# Nanobody variants against beta-hydroxyacyl-ACP dehydratase

The target is beta-hydroxyacyl-ACP dehydratase from Gammaproteobacteria. Its site comprises a helical face of hydrophobic and charged residues, a strand available for backbone pairing, and neighbouring loops.

Target sequence: MDFRVPADHPSLPGHFPGRPVVPGVVLLDRVLEAIEAEGAPVGALRLPQAKFLRPLLPEETARIELQTQERRWRFRIFRGDELIASGEVAAE

Starting binder, a 116-residue nanobody (VHH): EVQLVESGGGLVQPGRSLTLSCAASGFLSRYDIVGWYRQAPGKQRELVAAIISGRLLYADSVKGRFTISRDNAKNSIYLQMNSLRPEDTALYYCAAYRSSDPTFYWGQGTQVTVSS

In silico complex, binder last:
């Protein structure tokens, strides 16, 4: 799944002058959306692991790869060929 | 814009409970992502719990012990922390984000110290 976060508003935090970055929970929102597209989990989810290795800037295209194993989803997020985030989501 | 103010932190013994509150100065219902983060000395800030577009997500280290909730009518976000451990010692921040206007808002933090 490819996605892009727009850079087009003063809503980007002023605490990152010259280089606003996409927050990790926005990346997780997109991961959860991708998981739902494969079948909707119910109930609370757990995040056994999440690593945010490199920042994603607004307007950069990212790609989500999921590996599904029953009630666990391993995710990797790429910018081009560069891994920028990885982790695992688990159903309770 | 929204202002967020955390409260409820303190010094507690291991095994005890605390409830953190986060008061928002605006319409919390406009924010589809709310969460709690924590930062221990010398470490990076980490996600503890979030409500992300209606879905509950917890760090594995707090599973079964912490519960996030929100009350839009009271413009408040809560973190119930049970069975506290020394490794839960940190400055706890609440946060809010909405995708239609993607500014990430933070509170100033409330200190939780778990020590015997």
């Amino acid at each position: 799944m490819d996605f892009r976060v727009p850079a087009d508003h003063p809503s980007l935090p002023g605490h990152f002058p010259g280089r606003p970055v996409v927050p990790g929970v926005v990346l997780l929102d997109r991961v959860l959306e991708a998981i739902e597209a494969e079948g909707a989990p119910v109930g609370a989810l757990r995040l056994p692991q999440a690593k945010f290795l490199r920042p994603l800037l607004p307007e950069e295209t990212a790609r989500i790869e999921l590996q599904t194993q029953e009630r666990r989803w391993r995710f990797r997020i790429f910018r081009g060929d560069e891994l920028i985030a990885s982790g695992e989501v688990a159903a309770e | 814009e929204v202002q967020l103010v955390e409260s409820g932190g303190g010094l507690v013994q291991p095994g005890r409970s605390l409830t953190l509150s986060c008061a928002a100065s605006g319409f919390l219902s406009r924010y589809d992502i709310v969460g709690w983060y924590r930062q221990a000395p010398g470490k990076q800030r980490e996600l503890v719990a979030a409500i992300i577009s209606g879905r509950l997500l917890y760090a594995d280290s707090v599973k079964g012990r912490f519960t996030i909730s929100r009350d839009n009518a009271k413009n408040s976000i809560y973190l119930q922390m049970n069975s506290l451990r020394p490794e839960d010692t940190a400055l706890y921040y609440c946060a809010a984000y909405r995708s239609s206007d993607p500014t990430f808002y933070w509170g100033q933090g409330t200190q939780v110290t778990v020590s015997s």

All structures and binding effects here come from a prediction model, not from experiments. Numbering is sequential along each chain rather than by an antibody scheme. Each mutant is built on and compared with the incumbent, the best binder so far.

## 1. Ile33Leu+Tyr97Phe

With Ile33Leu+Tyr97Phe in place, the binder is predicted to fall far short of the incumbent. Originally, Ile33 in CDR1 rests against target Val25 and Asp29, and Tyr97 in CDR3 against target Val26. The mutant cannot be placed reliably, so contacts cannot show which change is responsible.

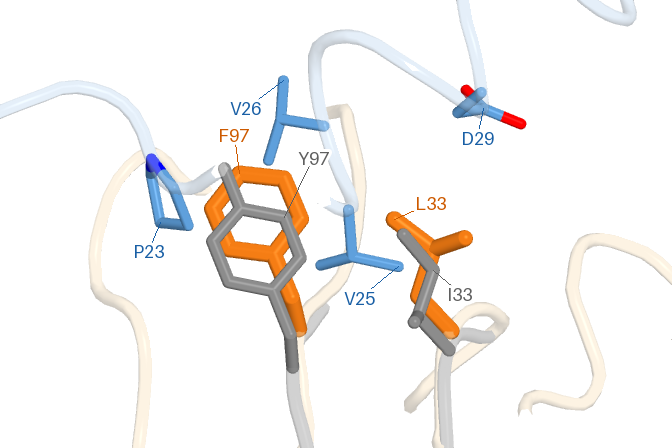
Ile33Leu+Tyr97Phe, with old side chains gray, new ones orange, and target Pro23, Val25, Val26 and Asp29 blue. Each close-up shows one of several predicted models, with close polar atoms joined by dashes; some don't hold up in repeat predictions, and the text doesn't count them.

## 2. Ser100Asn

Ser100Asn against this target: no computed effect. Ser100 in CDR3 has no stable partner, and asparagine only grazes target Asp8, apparently too lightly to matter.

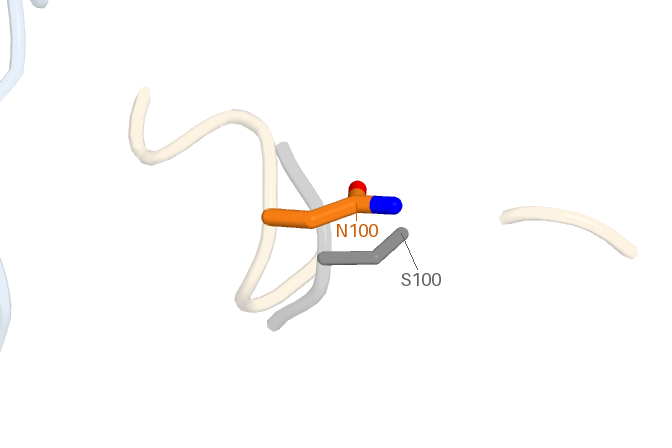
Ser100Asn, with no target residue near enough to draw.

## 3. Ala59Ile+Pro102Asn

The Ala59Ile+Pro102Asn mutant's predicted affinity is about the same as the incumbent's. Either residue at CDR2 position 59 only brushes target Leu47. In CDR3, Asn102 trades proline's faint contacts with target Ser11, Leu12 and Pro13 for a hydrogen bond to the target's Pro6 backbone, without evident net benefit.

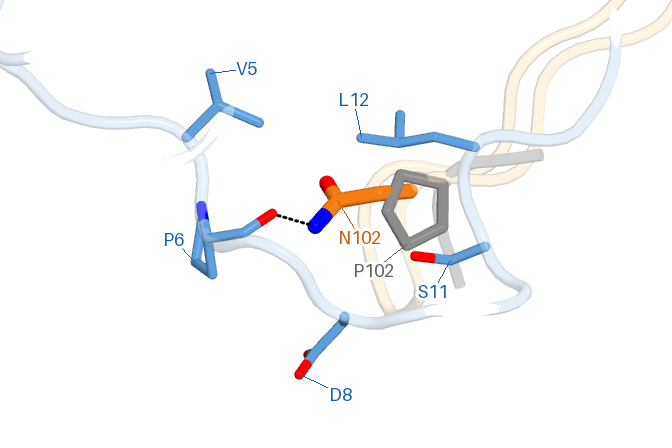
Pro102Asn beside target Val5, Pro6, Asp8, Ser11 and Leu12.

## 4. Ser99Pro+Phe104Gln

Ser99Pro+Phe104Gln is expected to leave the binder about as potent as the incumbent. CDR3 position 99 has no lasting contact before or after. Phe104 lies against target Pro23 and Val25, while glutamine keeps only Pro23, suggesting that the ring is dispensable.

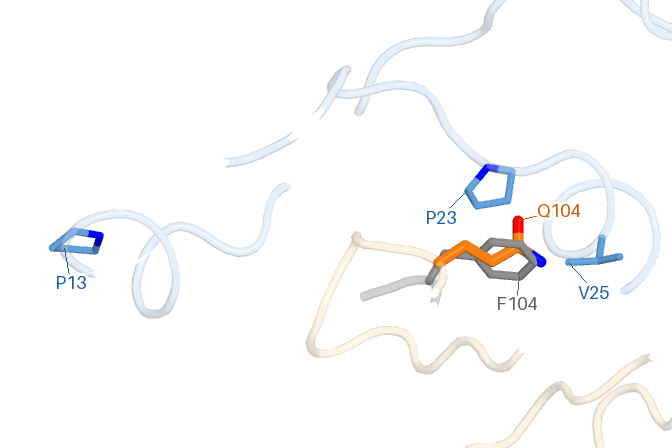
Phe104Gln near target Pro13, Pro23 and Val25.

## 5. Tyr97Ala

The computed verdict on Tyr97Ala is improved binding, and this mutant becomes the incumbent. Tyrosine sits against target Val26, whereas alanine scarcely reaches target Val25. The binder repositions: its Ser99 backbone gains a hydrogen bond to target Arg30 and its Pro102 meets target Pro58, while its Ile33 leaves target Asp29. Removing the bulky ring plausibly lets CDR3 settle more favorably.

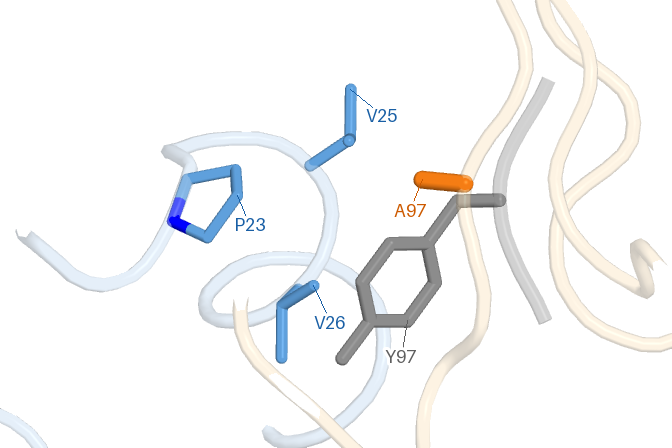
Tyr97Ala with target Pro23, Val25 and Val26.

## 6. Ile33Leu+Ala59Arg

With Ile33Leu+Ala59Arg, the modelled binder underperforms the incumbent by a wide margin. Binder residue 33 moves from target Val25 and Val26 to Asp29, while Arg59, like alanine, only skims target Leu47. The pose changes, costing packing between binder Arg55, Tyr58 and Pro102 and target Glu36, Ala44 and Asp8, respectively. These scattered losses may explain the drop, but neither change is isolated.

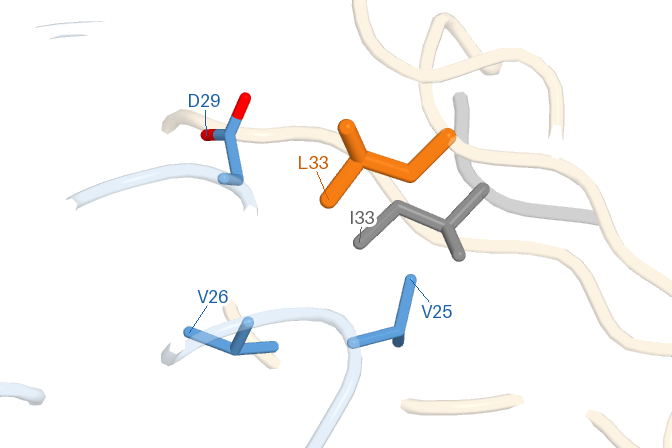
Ile33Leu facing target Val25, Val26 and Asp29.

## 7. Ser53Tyr+Ser99Glu

Ser53Tyr+Ser99Glu at this site: strongly unfavorable in the prediction. In the incumbent, CDR2 Ser53 hydrogen-bonds to target Asp29, while Ser99 lies against that aspartate and bonds through its backbone to target Arg30. No trustworthy pose emerges for the mutant, so crowding by tyrosine and repulsion between glutamate and Asp29 remain conjectures.

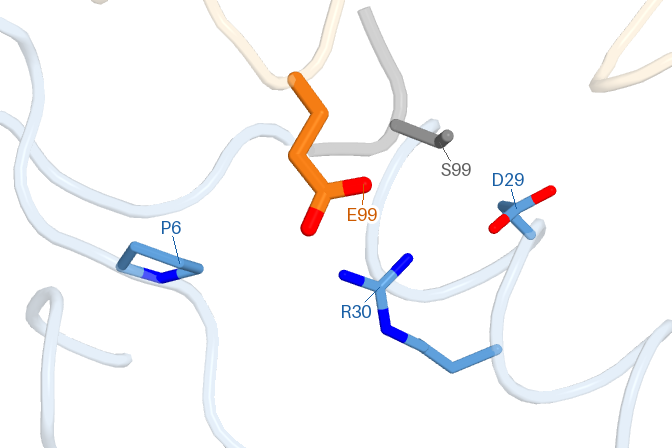
Ser99Glu laid onto the incumbent's pose, with target Pro6, Asp29 and Arg30.

## 8. Phe104Tyr

The Phe104Tyr mutant's computed affinity is far lower than the incumbent's. Phenylalanine contacts target Pro23 and Val25, and with tyrosine the binder's placement becomes uncertain. The added hydroxyl may find neither room nor a partner on this nonpolar patch.

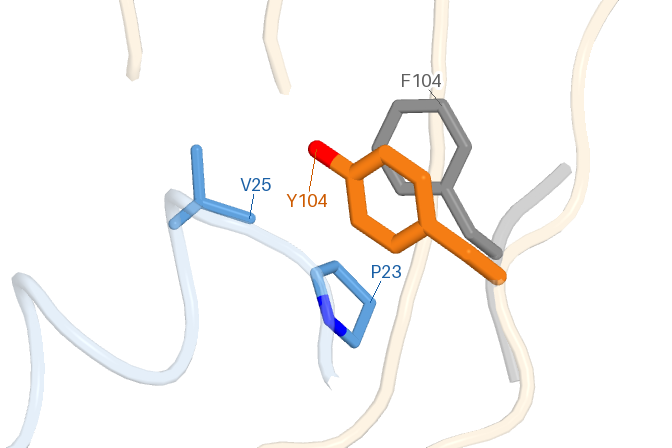
Phe104Tyr beside target Pro23 and Val25.

## 9. Leu57Val+Tyr105Phe

Leu57Val+Tyr105Phe leaves predicted binding potency roughly level. Leu57 in CDR2 spans target Leu45, Arg46 and Leu47; valine keeps only Leu47, but binder Ile52 picks up target Leu28, perhaps compensating. CDR3 position 105 loses only a glancing contact with target His15.

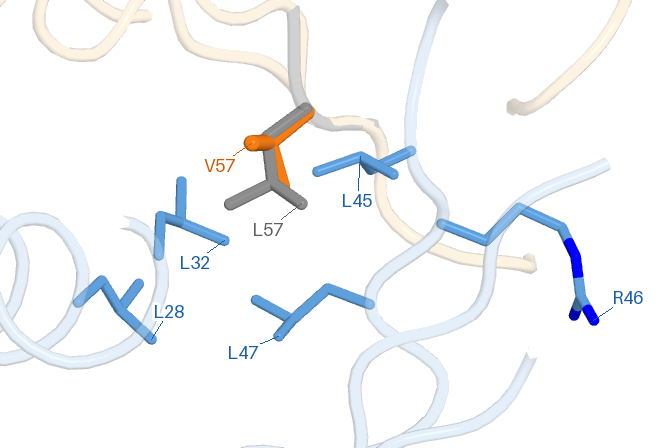
Leu57Val among target Leu28, Leu32, Leu45, Arg46 and Leu47.

## 10. Ser100Gly+Thr103Ser

The modelled verdict on Ser100Gly+Thr103Ser is reduced binding. The faint contacts of binder position 100 shift from target Val5 and Pro6 to Pro6 and Arg30, and position 103 stops brushing target Asp8. Binder Ile33 regains target Asp29. These small differences do not explain the loss, though a more flexible CDR3 might.

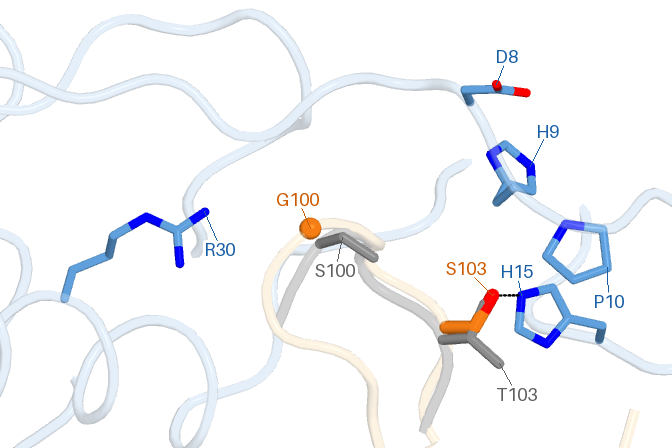
Ser100Gly+Thr103Ser with target Asp8, His9, Pro10, His15 and Arg30.

## 11. Arg98Asn

With Arg98Asn in place, the binder is predicted to match the incumbent. Either residue at this CDR3 position hardly reaches target Val26, so the charge seems to contribute little in this pose.

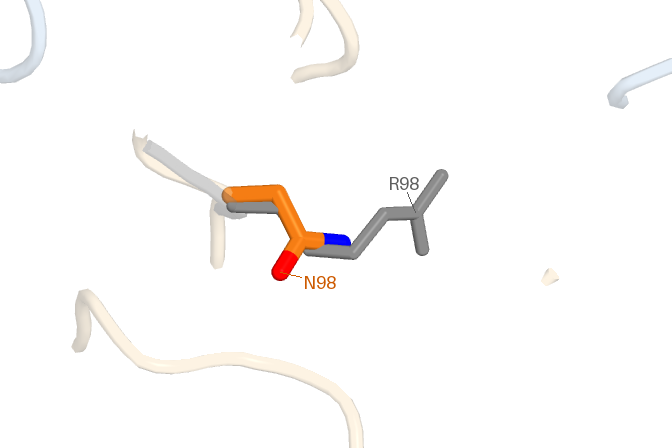
Arg98Asn, with no target residue within drawing range.

## 12. Ser100Asn+Phe104Ile

Ser100Asn+Phe104Ile against the target: computed as favorable, and both changes are carried forward. Asn100 replaces serine's light contacts with a hydrogen bond to target Arg30. Ile104 keeps target Pro23 but releases Val25, which binder framework Tyr37 now contacts. Ser100Asn alone is neutral in mutant 2, but that precedes the repositioning by Tyr97Ala, so the credit cannot be divided.

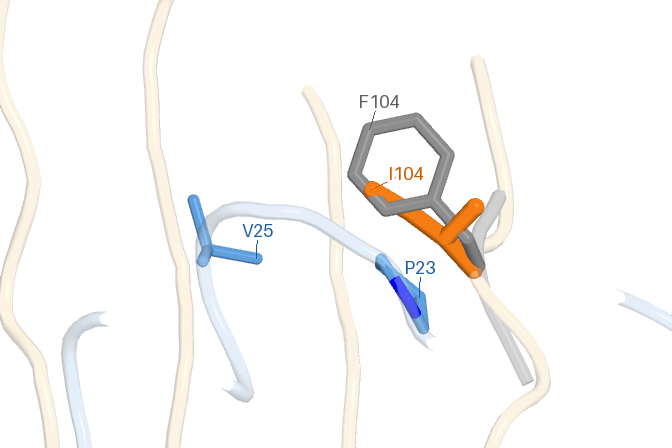
Phe104Ile next to target Pro23 and Val25.

## 13. Arg55Lys

The Arg55Lys mutant's expected affinity is essentially the incumbent's. Arg55 in CDR2 forms salt bridges with target Asp29 and Glu36 and leans on Leu32. Lysine retains the Glu36 bridge and the Leu32 contact, which seem sufficient.

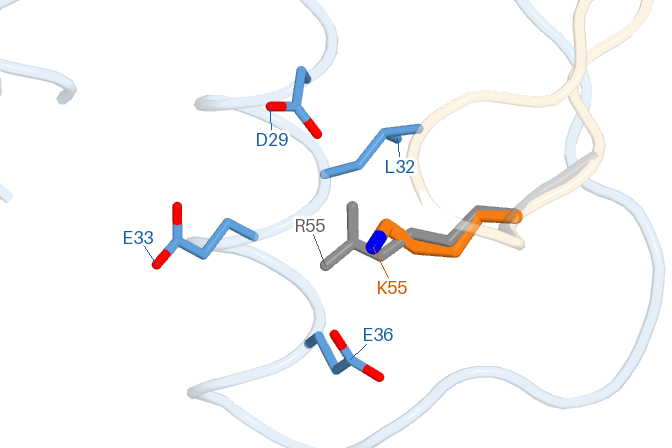
Arg55Lys alongside target Asp29, Leu32, Glu33 and Glu36.

## 14. Leu56Trp

Leu56Trp is modelled as making the binder no more or less potent. Both residues at this CDR2 position touch target Ala44 and pair backbone to backbone with target Leu45. That bond needs no particular side chain, which probably explains the tolerance.

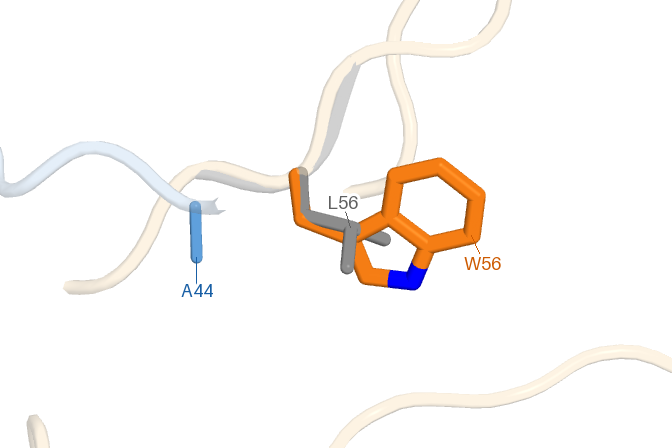
Leu56Trp beside target Ala44.

## 15. Leu57Asp

The predicted verdict on Leu57Asp is greatly reduced binding. Leucine lies along target Leu45, Arg46 and Leu47, whereas the mutant finds no dependable pose. Burying a carboxylate beside the target's leucines likely costs more than any attraction to Arg46 repays.

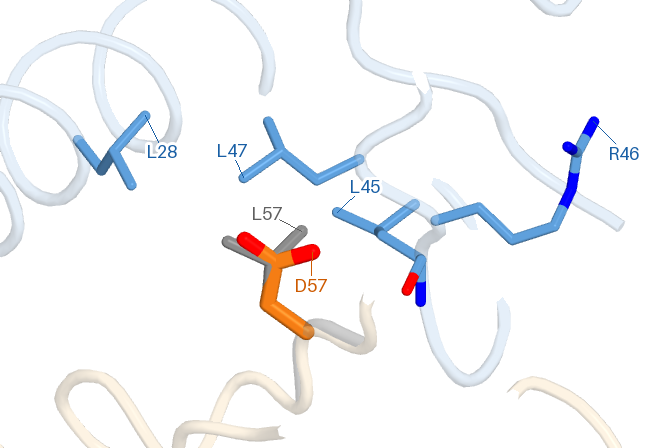
Leu57Asp laid onto the incumbent's pose, with target Leu28, Leu45, Arg46 and Leu47.

## 16. Ile33Leu+Asn100Met

Carrying Ile33Leu+Asn100Met, the binder is computed to roughly equal the incumbent. Leu33 keeps isoleucine's contacts with target Val25, Val26 and Asp29, so its tolerance, given mutants 1 and 6, seems to depend on context. Met100 exchanges a hydrogen bond to target Arg30 for packing against Val5, Pro6 and Arg30. Binder Ser99 bonds to target Asp29 instead of Arg30, and framework Leu47 and Lys63 lose some packing. These exchanges may cancel.

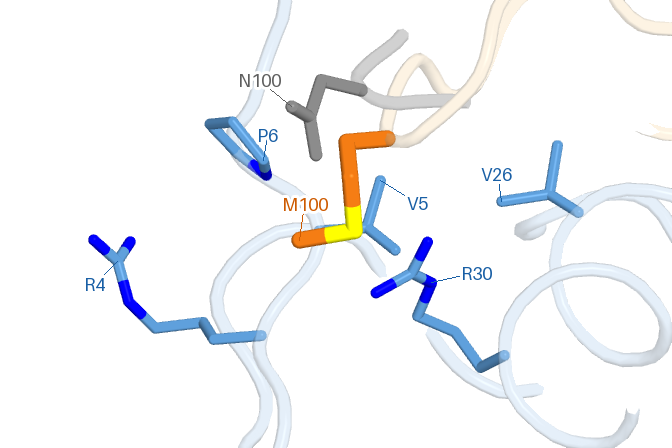
Asn100Met with target Arg4, Val5, Pro6, Val26 and Arg30.

## 17. Leu56Phe+Tyr58Trp

Leu56Phe+Tyr58Trp on this target: predicted to be unfavorable. Both CDR2 positions keep their packing against target Ala44 and their backbone bonds to the strand, and Phe56 adds a bond to target Gly43. Binder Lys63 loses Ala44, which hardly explains the result. Since position 56 accepts tryptophan, Tyr58Trp is the likelier cause, though it is untested alone.

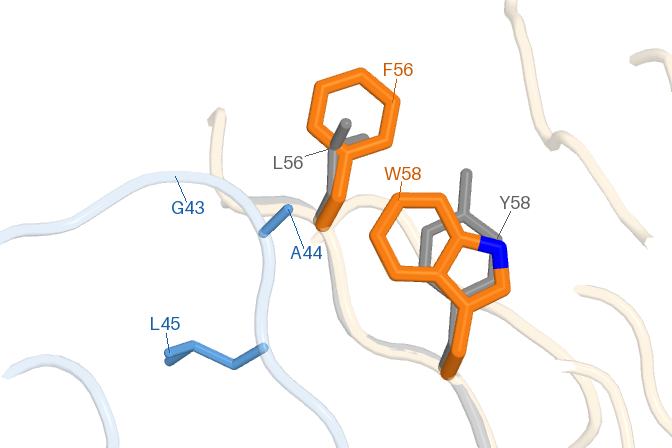
Leu56Phe+Tyr58Trp along target Gly43, Ala44 and Leu45.

## 18. Pro102Ile

The Pro102Ile mutant's modelled affinity is close to the incumbent's. Isoleucine keeps target Pro20 and Pro58 but swaps Val5, Ala7 and Asp8 for Val21, Val22 and Pro23. Binder Tyr37 and Leu47 both lose target Val25, possibly offsetting the new hydrophobic contacts.

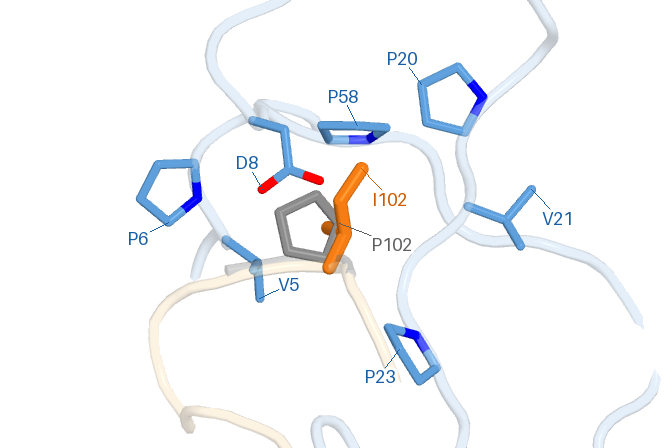
Pro102Ile among target Val5, Pro6, Asp8, Pro20, Val21, Pro23 and Pro58.

## 19. Asp101Ser+Thr103Asn

Asp101Ser+Thr103Asn is expected to render the binder more potent than the incumbent, and both changes are kept. Binder Asp101 holds a negative charge near target Asp8, whereas serine hydrogen-bonds to it. Asn103 bonds to Asp8 just as threonine does, and binder Lys63 loses target Ala44. Relief of repulsion is a plausible reason, although neither change is tested separately.

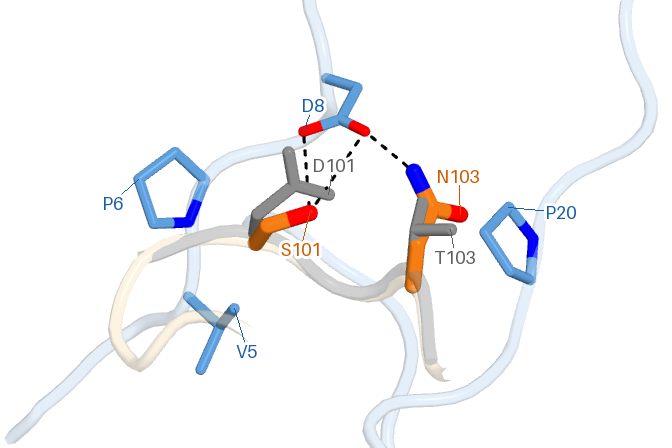
Asp101Ser+Thr103Asn near target Val5, Pro6, Asp8 and Pro20.

## The final design and what the target wants

The best design carries Tyr97Ala+Ser100Asn+Asp101Ser+Thr103Asn+Phe104Ile, all in CDR3. It is predicted to bind far better than the start, with a confidently modelled interface.

Final sequence: EVQLVESGGGLVQPGRSLTLSCAASGFLSRYDIVGWYRQAPGKQRELVAAIISGRLLYADSVKGRFTISRDNAKNSIYLQMNSLRPEDTALYYCAAARSNSPNIYWGQGTQVTVSS

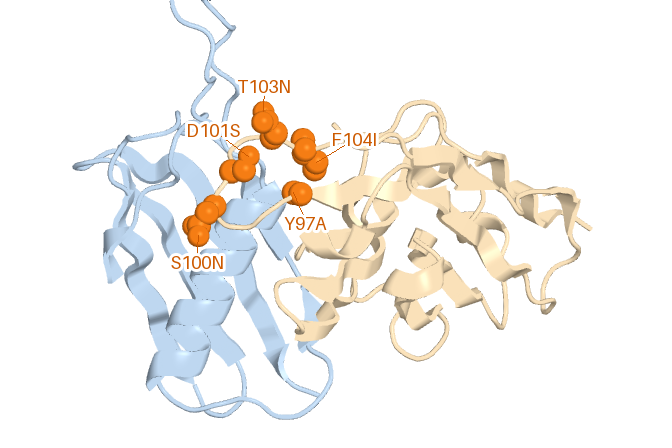
The whole final complex, with the target pale blue, the binder pale orange and side chains differing from the start as orange spheres.

The predictions favor a binder whose CDR2 positions 56 and 58 pair through their backbones with target Leu45 and Leu47, with a hydrophobic residue at 57. Along the helix, binder Ile33, Tyr37 and Leu47 cover target Val25, and binder Ile52 meets target Leu32. Binder Ser53 bonds to target Asp29, and arginine or lysine at 55 complements target Glu36.

In CDR3, they favor a small residue at 97, asparagine or methionine at 100 facing target Arg30, and nonpolar residues at 102 and 104 against the target's prolines. Neutral hydrogen-bond donors at 101 and 103 suit target Asp8, which also forms a salt bridge with binder Arg98 in the final model.

They disfavor aspartate at binder position 57 and tyrosine at 104. Less certainly, because the evidence comes from paired changes, they discourage acidic side chains near target Asp8 or Asp29, extra bulk at binder positions 53 and 58, and trimming positions 100 and 103 together.